The target is a SnoaL-like domain-containing protein.

Target sequence: MSDQPTAEAPIDYDRLMQANLTQVFGEHDAEKRLAAITTLYAPDAVLNEPERTAKGHAEINDAVSELLATLPPDFAFRAQGPAMGHHGIGILRWGSGPRDGASVVDGMDIAHFQGGVIHSLTVFLIAKP

Starting minibinder: MDFLEYLAEQILELIIEIVDLLRNGRSPDDPGPSPEDRREALRKAFRRLRRAFRLFVLIYARQ

Computed backbone of the complex, before any changes:
């Protein structure tokens, strides 16, 4: 008889991908952001953006700092519905634009999860209709 | 501020930064960064320029 409990709890894709959007991509304080990255990302995780790839917590933190430096300070990222996921792959649609205005750039995050943490996150940009 | 205008300003500033880095040194009293630091600064500046330009094209093509 197996005496071992179920290996892993089901992945809460929406909670994890929403946390990534707000606590990593929405966090301008590099020290707070690094703490969130350490919790959400595997130590050797990869972030794939159209312009660069970043591997590991420190490089991912730098990549987000660089992204945020390119955007106006009043821009925010907002989820466009809950994330969906299965078989370790999650997807979240988001928009970005002025905090008090409409989204001007839409995007999509595709995350591969293993052990309840992000092992890779790939970002696609989507033009507004 | 219009996002396209913001991006245009970022692109201009990045082009100026790149030109300054390529000229190697700023003045007789400022020899500029080391060759390795200059290469890294150029990589970062070009990466930021590509991002700003991609966003500009993405938004402008829909105007």
């Amino acid at each position: 008889m197996s005496d071992q409990p179920t290996a892993e709890a089901p992945i809460d894709y929406d909670r994890l991908m929403q946390a990534n959007l707000t606590q990593v991509f929405g966090e301008h304080d590099a020290e707070k952001r690094l703490a969130a990255i350490t919790t959400l990302y595997a130590p050797d995780a990869v972030l794939n953006e159209p312009e660069r790839t970043a591997k590991g917590h420190a490089e991912i933190n730098d990549a987000v700092s660089e992204l945020l430096a390119t955007l106006p300070p009043d821009f925010a990222f907002r989820a466009q519905g809950p994330a969906m996921g299965h078989h370790g792959i999650g997807i979240l649609r988001w928009g970005s634009g002025p905090r008090d205005g409409a989204s001007v750039v839409d995007g999509m995050d595709i995350a591969h999860f293993q052990g309840g943490v992000i092992h890779s996150l790939t970002v696609f940009l989507i033009a507004k209709p | 501020m219009d996002f396209l205008e913001y991006l245009a300003e970022q692109i201009l500033e990045l082009i100026i930064e790149i030109v300054d880095l390529l000229r190697n040194g700023r003045s007789p009293d400022d020899p500029g960064p080391s060759p390795e630091d200059r290469r890294e600064a150029l990589r970062k500046a070009f990466r930021r320029l590509r991002r700003a330009f991609r966003l500009f094209v993405l938004i402008y093509a829909r105007q």

All structures here are computer models, so every effect on binding is a prediction rather than a measurement.

## Valine at 59

The first mutant carries I59V, on the binder's second helix, where isoleucine only grazes the target's V104 and V105. Is it predicted to bind less well than the starting design?

No, it is predicted to bind better, and the swap is kept. The smaller valine grazes the same pair, while the binder's R54 gains contact with the target's L125. Trimming the side chain may let the helix settle closer.

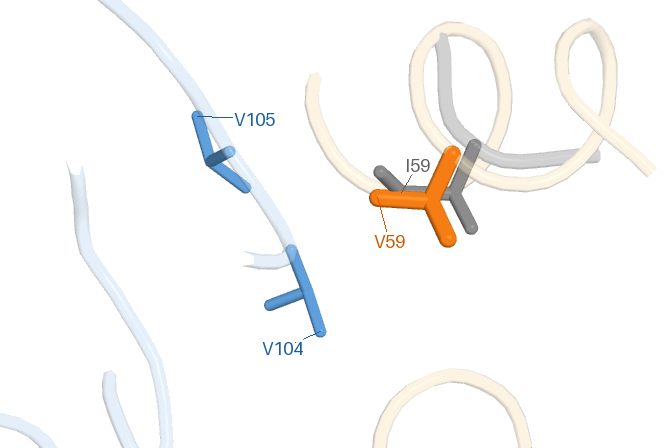
I59V beside the target's V104 and V105, with the old side chain gray, the new one orange and target residues blue. Here and below, any dashes link polar atoms that lie close in one sampled model; the text follows the consensus of the predictions, so the two can differ.

## Glutamate at 52

A52E replaces a second-helix alanine that just brushes the target's T70. Would you agree that this makes a better binder than the best design so far?

The model disagrees, predicting worse binding. Glutamate packs against T70, but the binder's R48 loses the target's E66. Added negative charge may be unwelcome near this acidic stretch of the target.

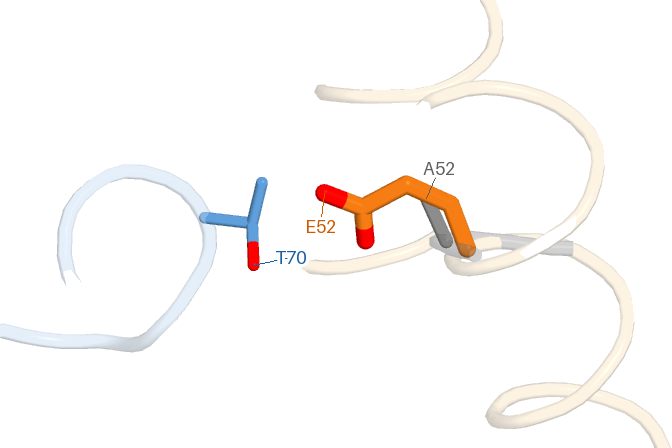
A52E beside the target's T70.

## Positions 7, 10 and 51

This mutant combines L7K, Q10Y and R51Y. On the binder's first helix, L7 skims the target's T70, and Q10 skims A69 and T70. On the second, R51 forms salt bridges with the target's E49 and E51 and packs against L67 and T70. How would you rate the combination?

Very harmful, by prediction. The model cannot place the binder reliably, so no contacts explain the loss, and no single swap can be blamed.

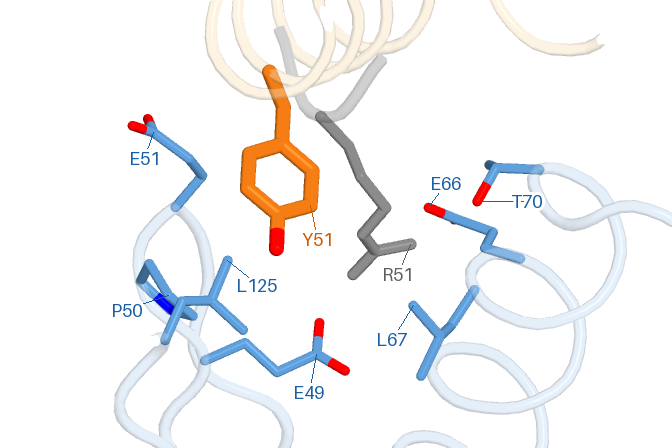
R51Y among the target's E49, E51, L67 and T70.

## Isoleucine at 51

R51I alone replaces that salt-bridging arginine with a hydrocarbon side chain. Does the binder hold on any differently?

Not really; predicted binding is about the same, and the swap is set aside. The salt bridges vanish, but isoleucine still packs against the target's L67 and T70, and the binder's R48 gains hydrogen bonds to the target's A69 backbone and T70. The charge at 51 appears dispensable.

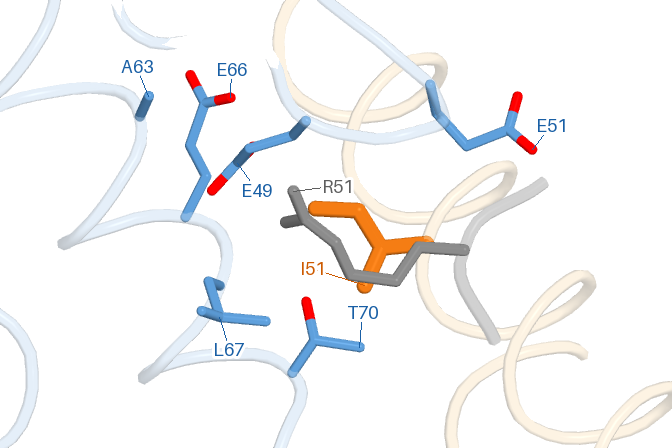
R51I among the target's E49, E51, L67 and T70.

## Positions 48, 51 and 52

R48H, R51Y and A52D alter neighboring turns of the second helix, where the old residues meet the target's E66, its E49 and E51, and its T70, respectively. Would this mutant bind better or worse than the best design so far?

Far worse, the model predicts, and it finds no trustworthy bound arrangement. Removing two positive charges and adding a negative one plausibly suits this acidic surface poorly, though the swaps cannot be separated.

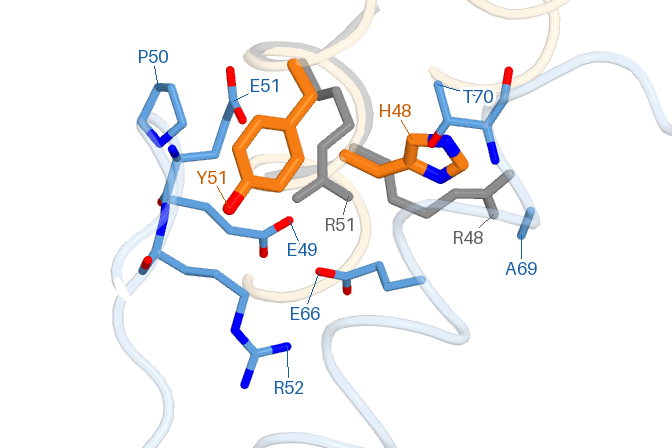
R51Y and R48H, laid onto the earlier design's pose, near the target's E49, E51, E66 and T70.

## Methionine at 52

A52M puts a long, uncharged side chain where alanine brushes the target's T70. Is it predicted to bind more strongly?

No, it appears comparable, and alanine stays. Methionine packs against T70, and the binder's R48 loses the target's E66, both as with glutamate. Glutamate's penalty therefore probably comes from its charge rather than its size.

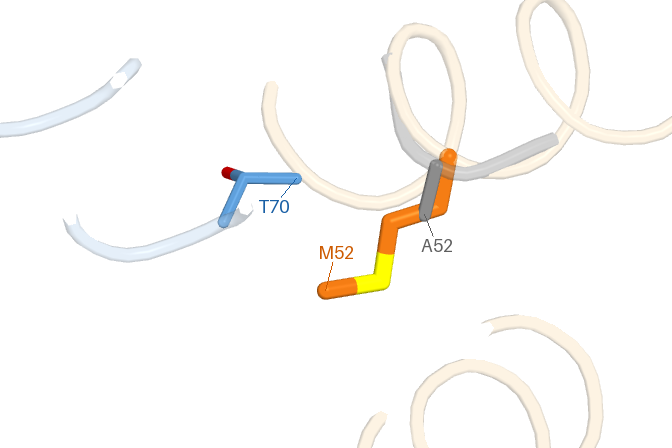
A52M beside the target's T70.

## Aspartate at 50

R50D replaces a binder arginine that hydrogen-bonds to the backbone of the target's E51. Does this mutant bind less well than the best design so far?

Yes, less well in the model. Aspartate touches E51 without that hydrogen bond, and the binder's R47 and R54 stop packing against the same glutamate. Repulsion between the two acids is a likely cause.

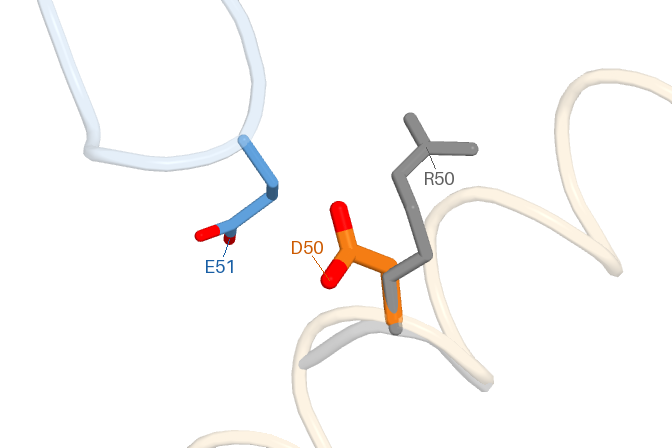
R50D beside the target's E51.

## Valine at 10

Q10V shortens the first-helix glutamine that skims the target's A69 and T70. Suppose someone calls this an improvement: do you agree?

The model agrees, predicting better binding, and the swap joins I59V. Valine only grazes T70, but the binder's Y6 gains a hydrogen bond to that residue's backbone. The benefit may be indirect, with the smaller side chain letting Y6 sit more favorably.

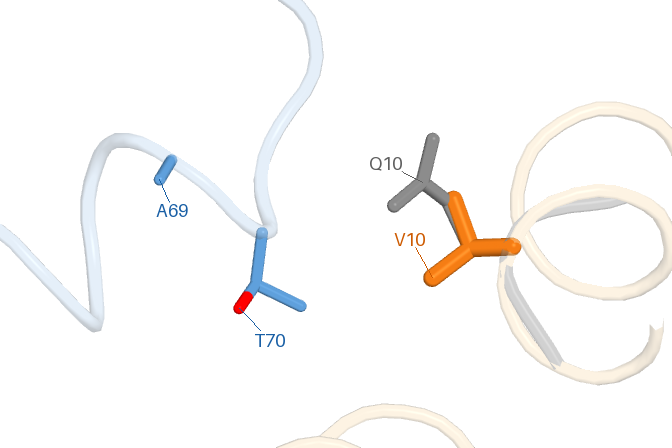
Q10V near the target's A69 and T70.

## Positions 3, 51 and 62

Next come F3L, R51F and R62W together. The binder's F3 rests on the target's P72, F75 and V104, and R51 now pairs with E49, E51 and E66. The binder's R62, near its end, hydrogen-bonds to the target's V104 backbone and packs against A127 and K128. How would you rate these swaps?

Harmful, most likely, as predicted binding falls. Leucine keeps phenylalanine's partners, F51 packs without salt bridges, and W62 trades the V104 hydrogen bond for one to the target's K128 backbone. The contacts single out no culprit.

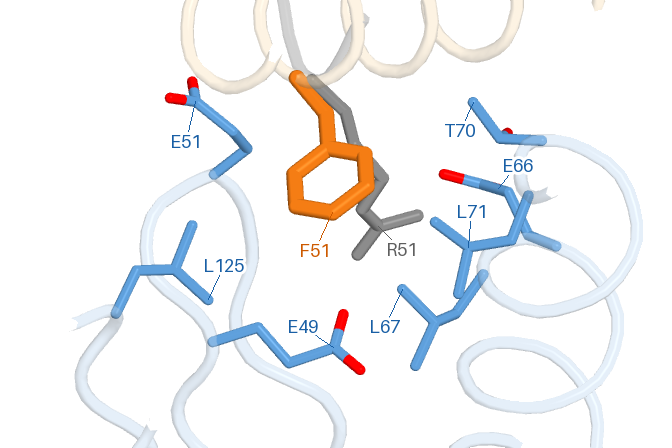
R51F among the target's E51, L67, T70 and L71.

## Phenylalanine at 58

L58F enlarges a second-helix leucine lying against the target's L125 and A127. Does the binder's hold change?

Yes, it is predicted to loosen. The ring also reaches the target's I126, but the binder's R54 stops packing against the target's E51. Extra bulk may nudge the helix out of place.

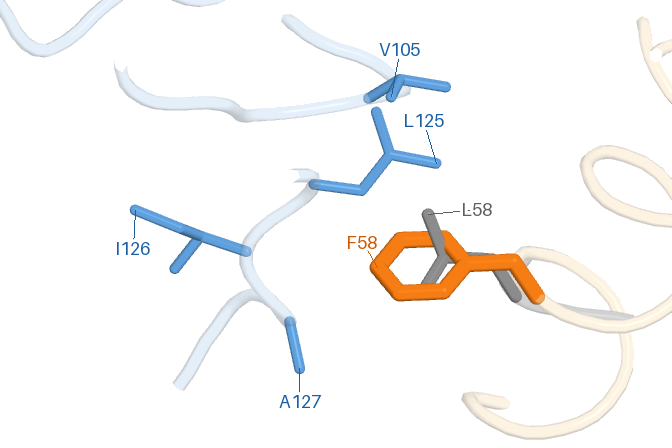
L58F beside the target's V105, L125, I126 and A127.

## Lysine at 48

R48K keeps the charge of a binder arginine that now packs against the target's E66 and hydrogen-bonds to its A69 backbone and T70. Would binding be better or worse?

Worse than the best design so far, by prediction. Lysine still touches E66 but makes neither hydrogen bond. Arginine's broad tip, with several donors, seems to matter beyond its charge.

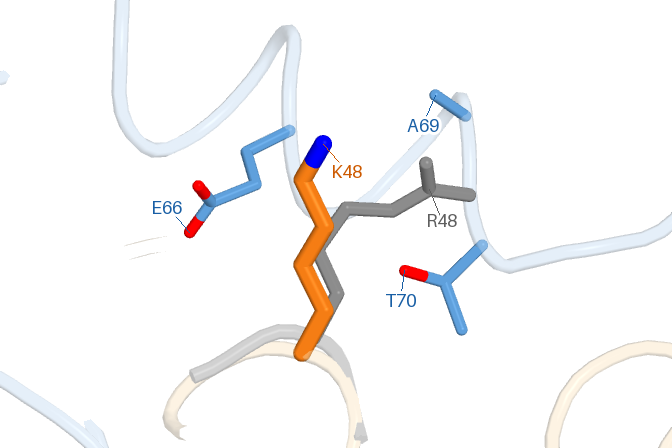
R48K near the target's E66, A69 and T70.

## Positions 47, 54 and 62

R47D, R54W and R62E replace three binder arginines. R47 forms a salt bridge with the target's E66 and lies near its R52. R54 forms one with the target's E51 and packs against P50 and L125, while R62 meets V104, A127 and K128. Is stronger binding predicted?

No, it appears much weaker. D47 faces the like charge of E66, W54 scarcely reaches E51, and E62 keeps only A127. The lost charge pairing probably contributes, though each swap's share is unknown.

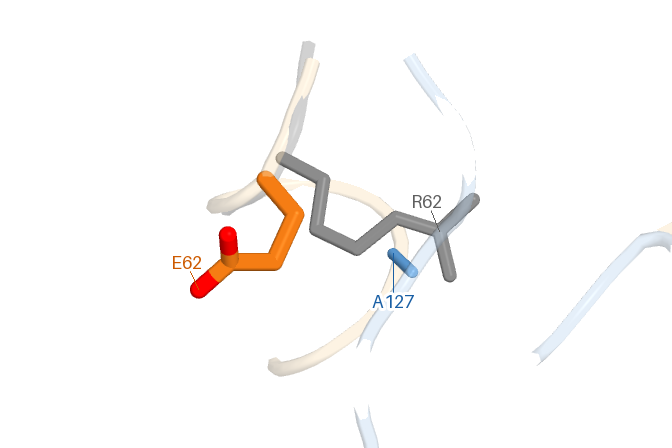
R62E near the target's A127, with the old binder laid onto the new pose.

## Positions 50, 52 and 62

This mutant combines R50K, A52N and R62I. The binder's R50 now only brushes the target's E51, A52 brushes T70, and R62 bonds to the V104 backbone. Does it bind less well than the best design so far?

Yes, far less well in the prediction, with no dependable placement on the target. Isoleucine's side chain cannot hydrogen-bond, but the cause remains unresolved.

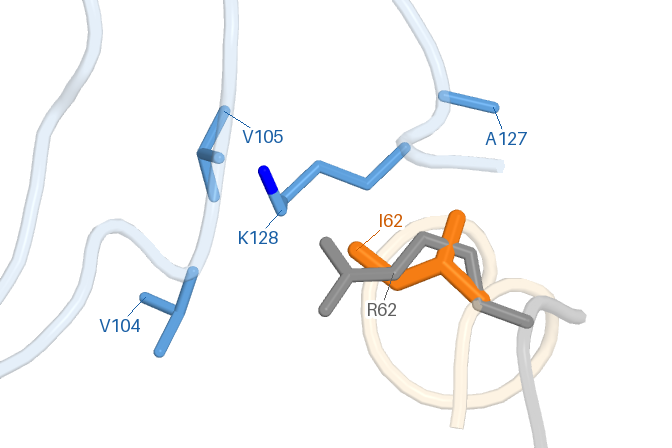
R62I, laid onto the earlier design's pose, near the target's V104, A127 and K128.

## Alanine at 44

K44A trims a second-helix lysine that leans on the target's E66. Would you agree that this gives a better binder?

The model rates it about equal, so lysine stays. Alanine hardly reaches E66, suggesting that this contact contributes little.

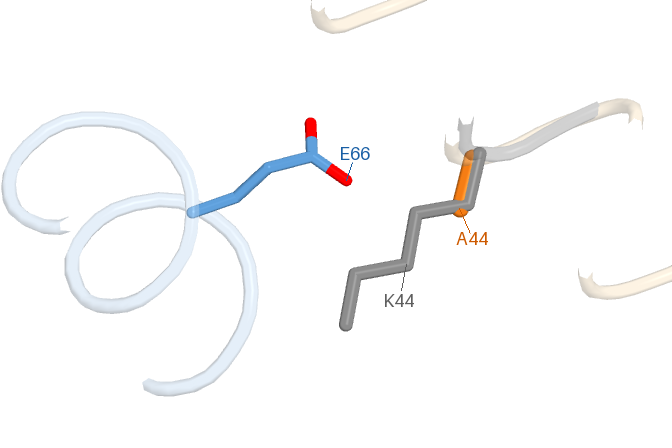
K44A near the target's E66.

## Lysine at 51

R51K keeps a positive charge where the binder's arginine pairs with the target's E49, E51 and E66. How would you rate it?

Neutral, most likely: predicted binding hardly moves, and the swap is not kept. Lysine loses the E66 salt bridge but retains the others and packs against the target's L67 and T70. That packing, shared with isoleucine, may be the position's main job.

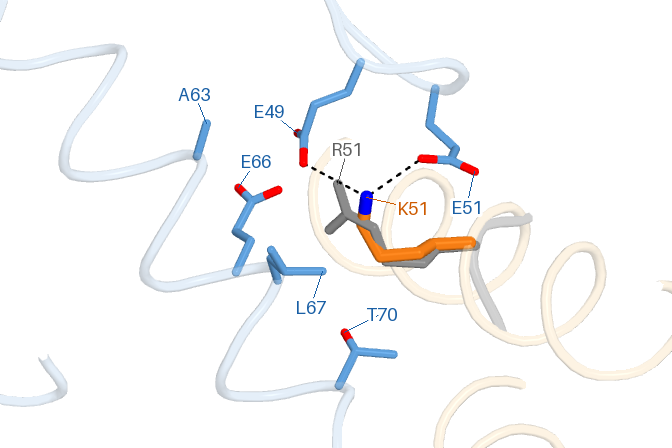
R51K among the target's E49, E51, E66, L67 and T70.

## Aspartate at 6

Y6D replaces the first-helix tyrosine that packs against the target's L71 and P72 and hydrogen-bonds to the T70 and L71 backbone. Does the binder hold on differently?

Yes, its predicted hold weakens greatly. Aspartate touches only P72 and makes neither hydrogen bond. It lacks both the ring and the hydroxyl donor that seem to anchor this helix.

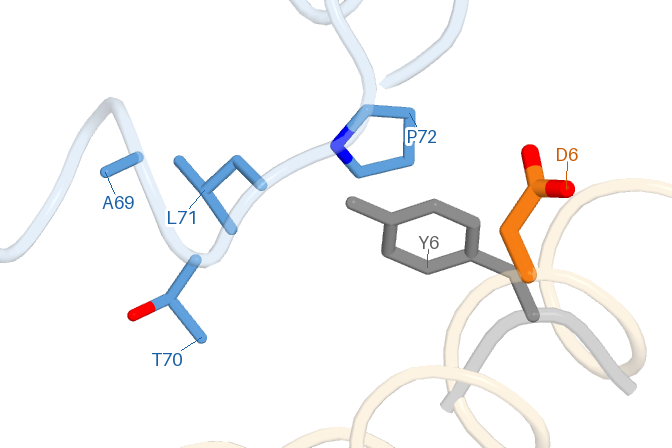
Y6D near the target's T70, L71 and P72.

## Alanine at 55

L55A shrinks a second-helix leucine that packs against the target's V105. Would this bind better or worse than the best design so far?

Much worse, according to the model. Alanine makes no lasting contact with the target, probably leaving a hydrophobic gap. A residue with a single partner can still matter greatly.

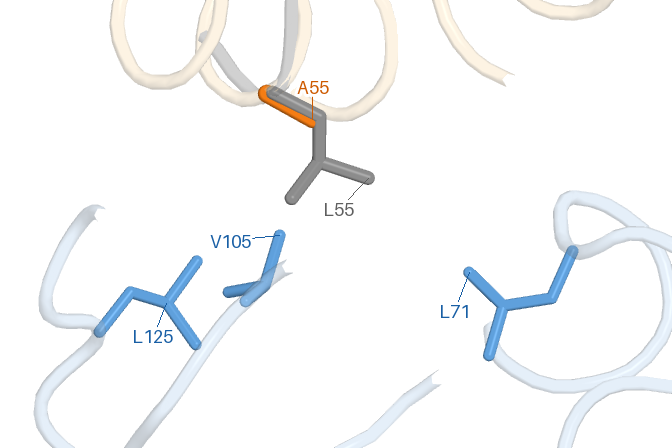
L55A near the target's L71, V105 and L125.

## Positions 48, 51 and 55

R48K, R51Y and L55Q alter the binder residues that bond to the target's A69 and T70, pair with its glutamates and cover its V105, respectively. Is this mutant predicted to bind more strongly?

No, far more weakly. K48 lacks the hydrogen bonds, Y51 packs without salt bridges, and polar Q55 only skims the target's V105 and L125. R48K already hurt alone, and the other swaps may add to that cost.

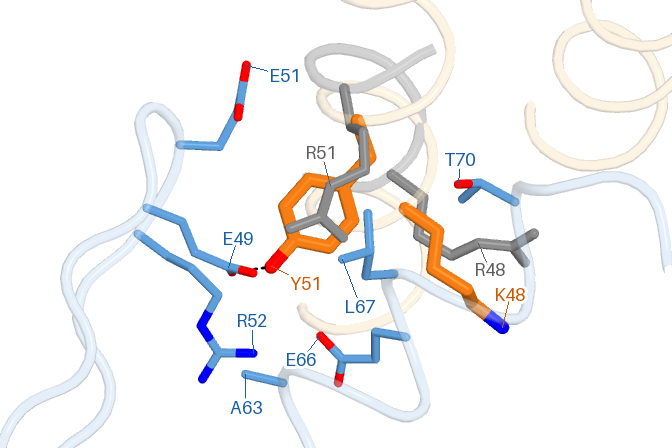
R51Y and R48K near the target's E51, E66, L67 and T70.

## Positions 26, 51 and 62

This mutant joins R26G, R51I and R62Q. The binder's R26 sits in a loop with no lasting target contact, R51 pairs with the target's glutamates, and R62 bonds to its V104 backbone. Does it bind less well than the best design so far?

No, it is predicted to bind better, and all three swaps are kept. G26 stays clear of the target, I51 packs against its L67 and T70, and Q62 hydrogen-bonds to the backbone of both V104 and K128. R51I was neutral alone in an earlier design, so the other swaps may supply the gain, but neither is isolated.

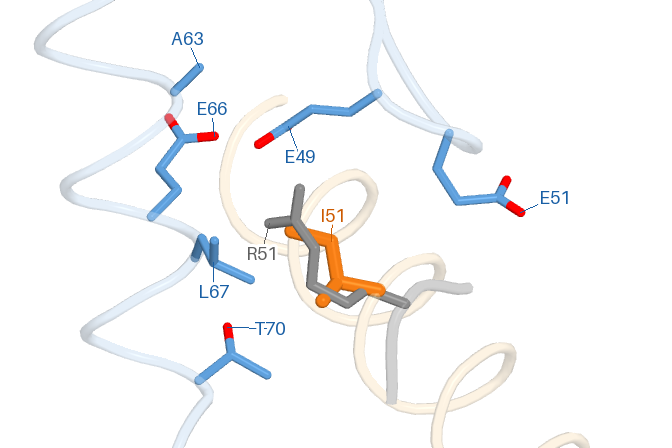
R51I among the target's E49, E51, L67 and T70.

## What the target wants

The best design overall carries Q10V, R26G, R51I, I59V and R62Q. It has a confidently modeled interface and is predicted to bind far better than the start.

Final sequence: MDFLEYLAEVILELIIEIVDLLRNGGSPDDPGPSPEDRREALRKAFRRLRIAFRLFVLVYAQQ

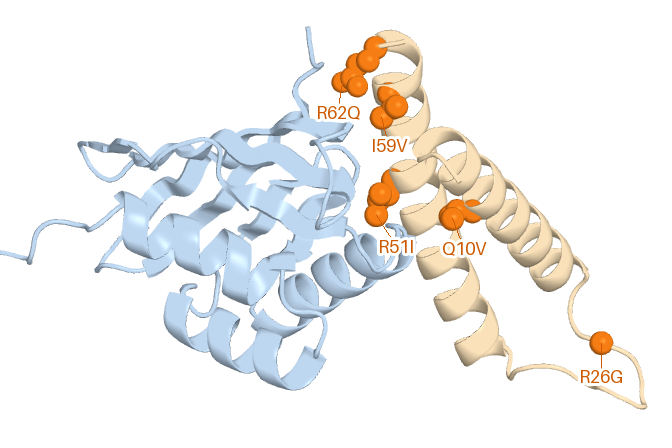
The whole final complex, with the target pale blue, the binder pale orange and the changed side chains as orange spheres.

The predictions favor a binder with tyrosine at 6 against the target's L71 and P72, leucine at 55 over V105, and leucine rather than phenylalanine at 58, against L125 and A127. The binder's F3 adds hydrophobic packing, though it was never changed alone. At the margins, valine is preferred at binder positions 10 and 59.

Around the target's E51 and E66, the predictions favor arginine at binder positions 48 and 50, and less certainly at 47 and 54. Position 51 accepts arginine, lysine or isoleucine, and glutamine at 62 suits the target's exposed backbone in the model.

They argue against acids at binder positions 6, 50 and 52, and against shrinking L55. Aromatic rings at 51 also warrant caution: every mutant with one lost predicted binding, though always alongside other swaps.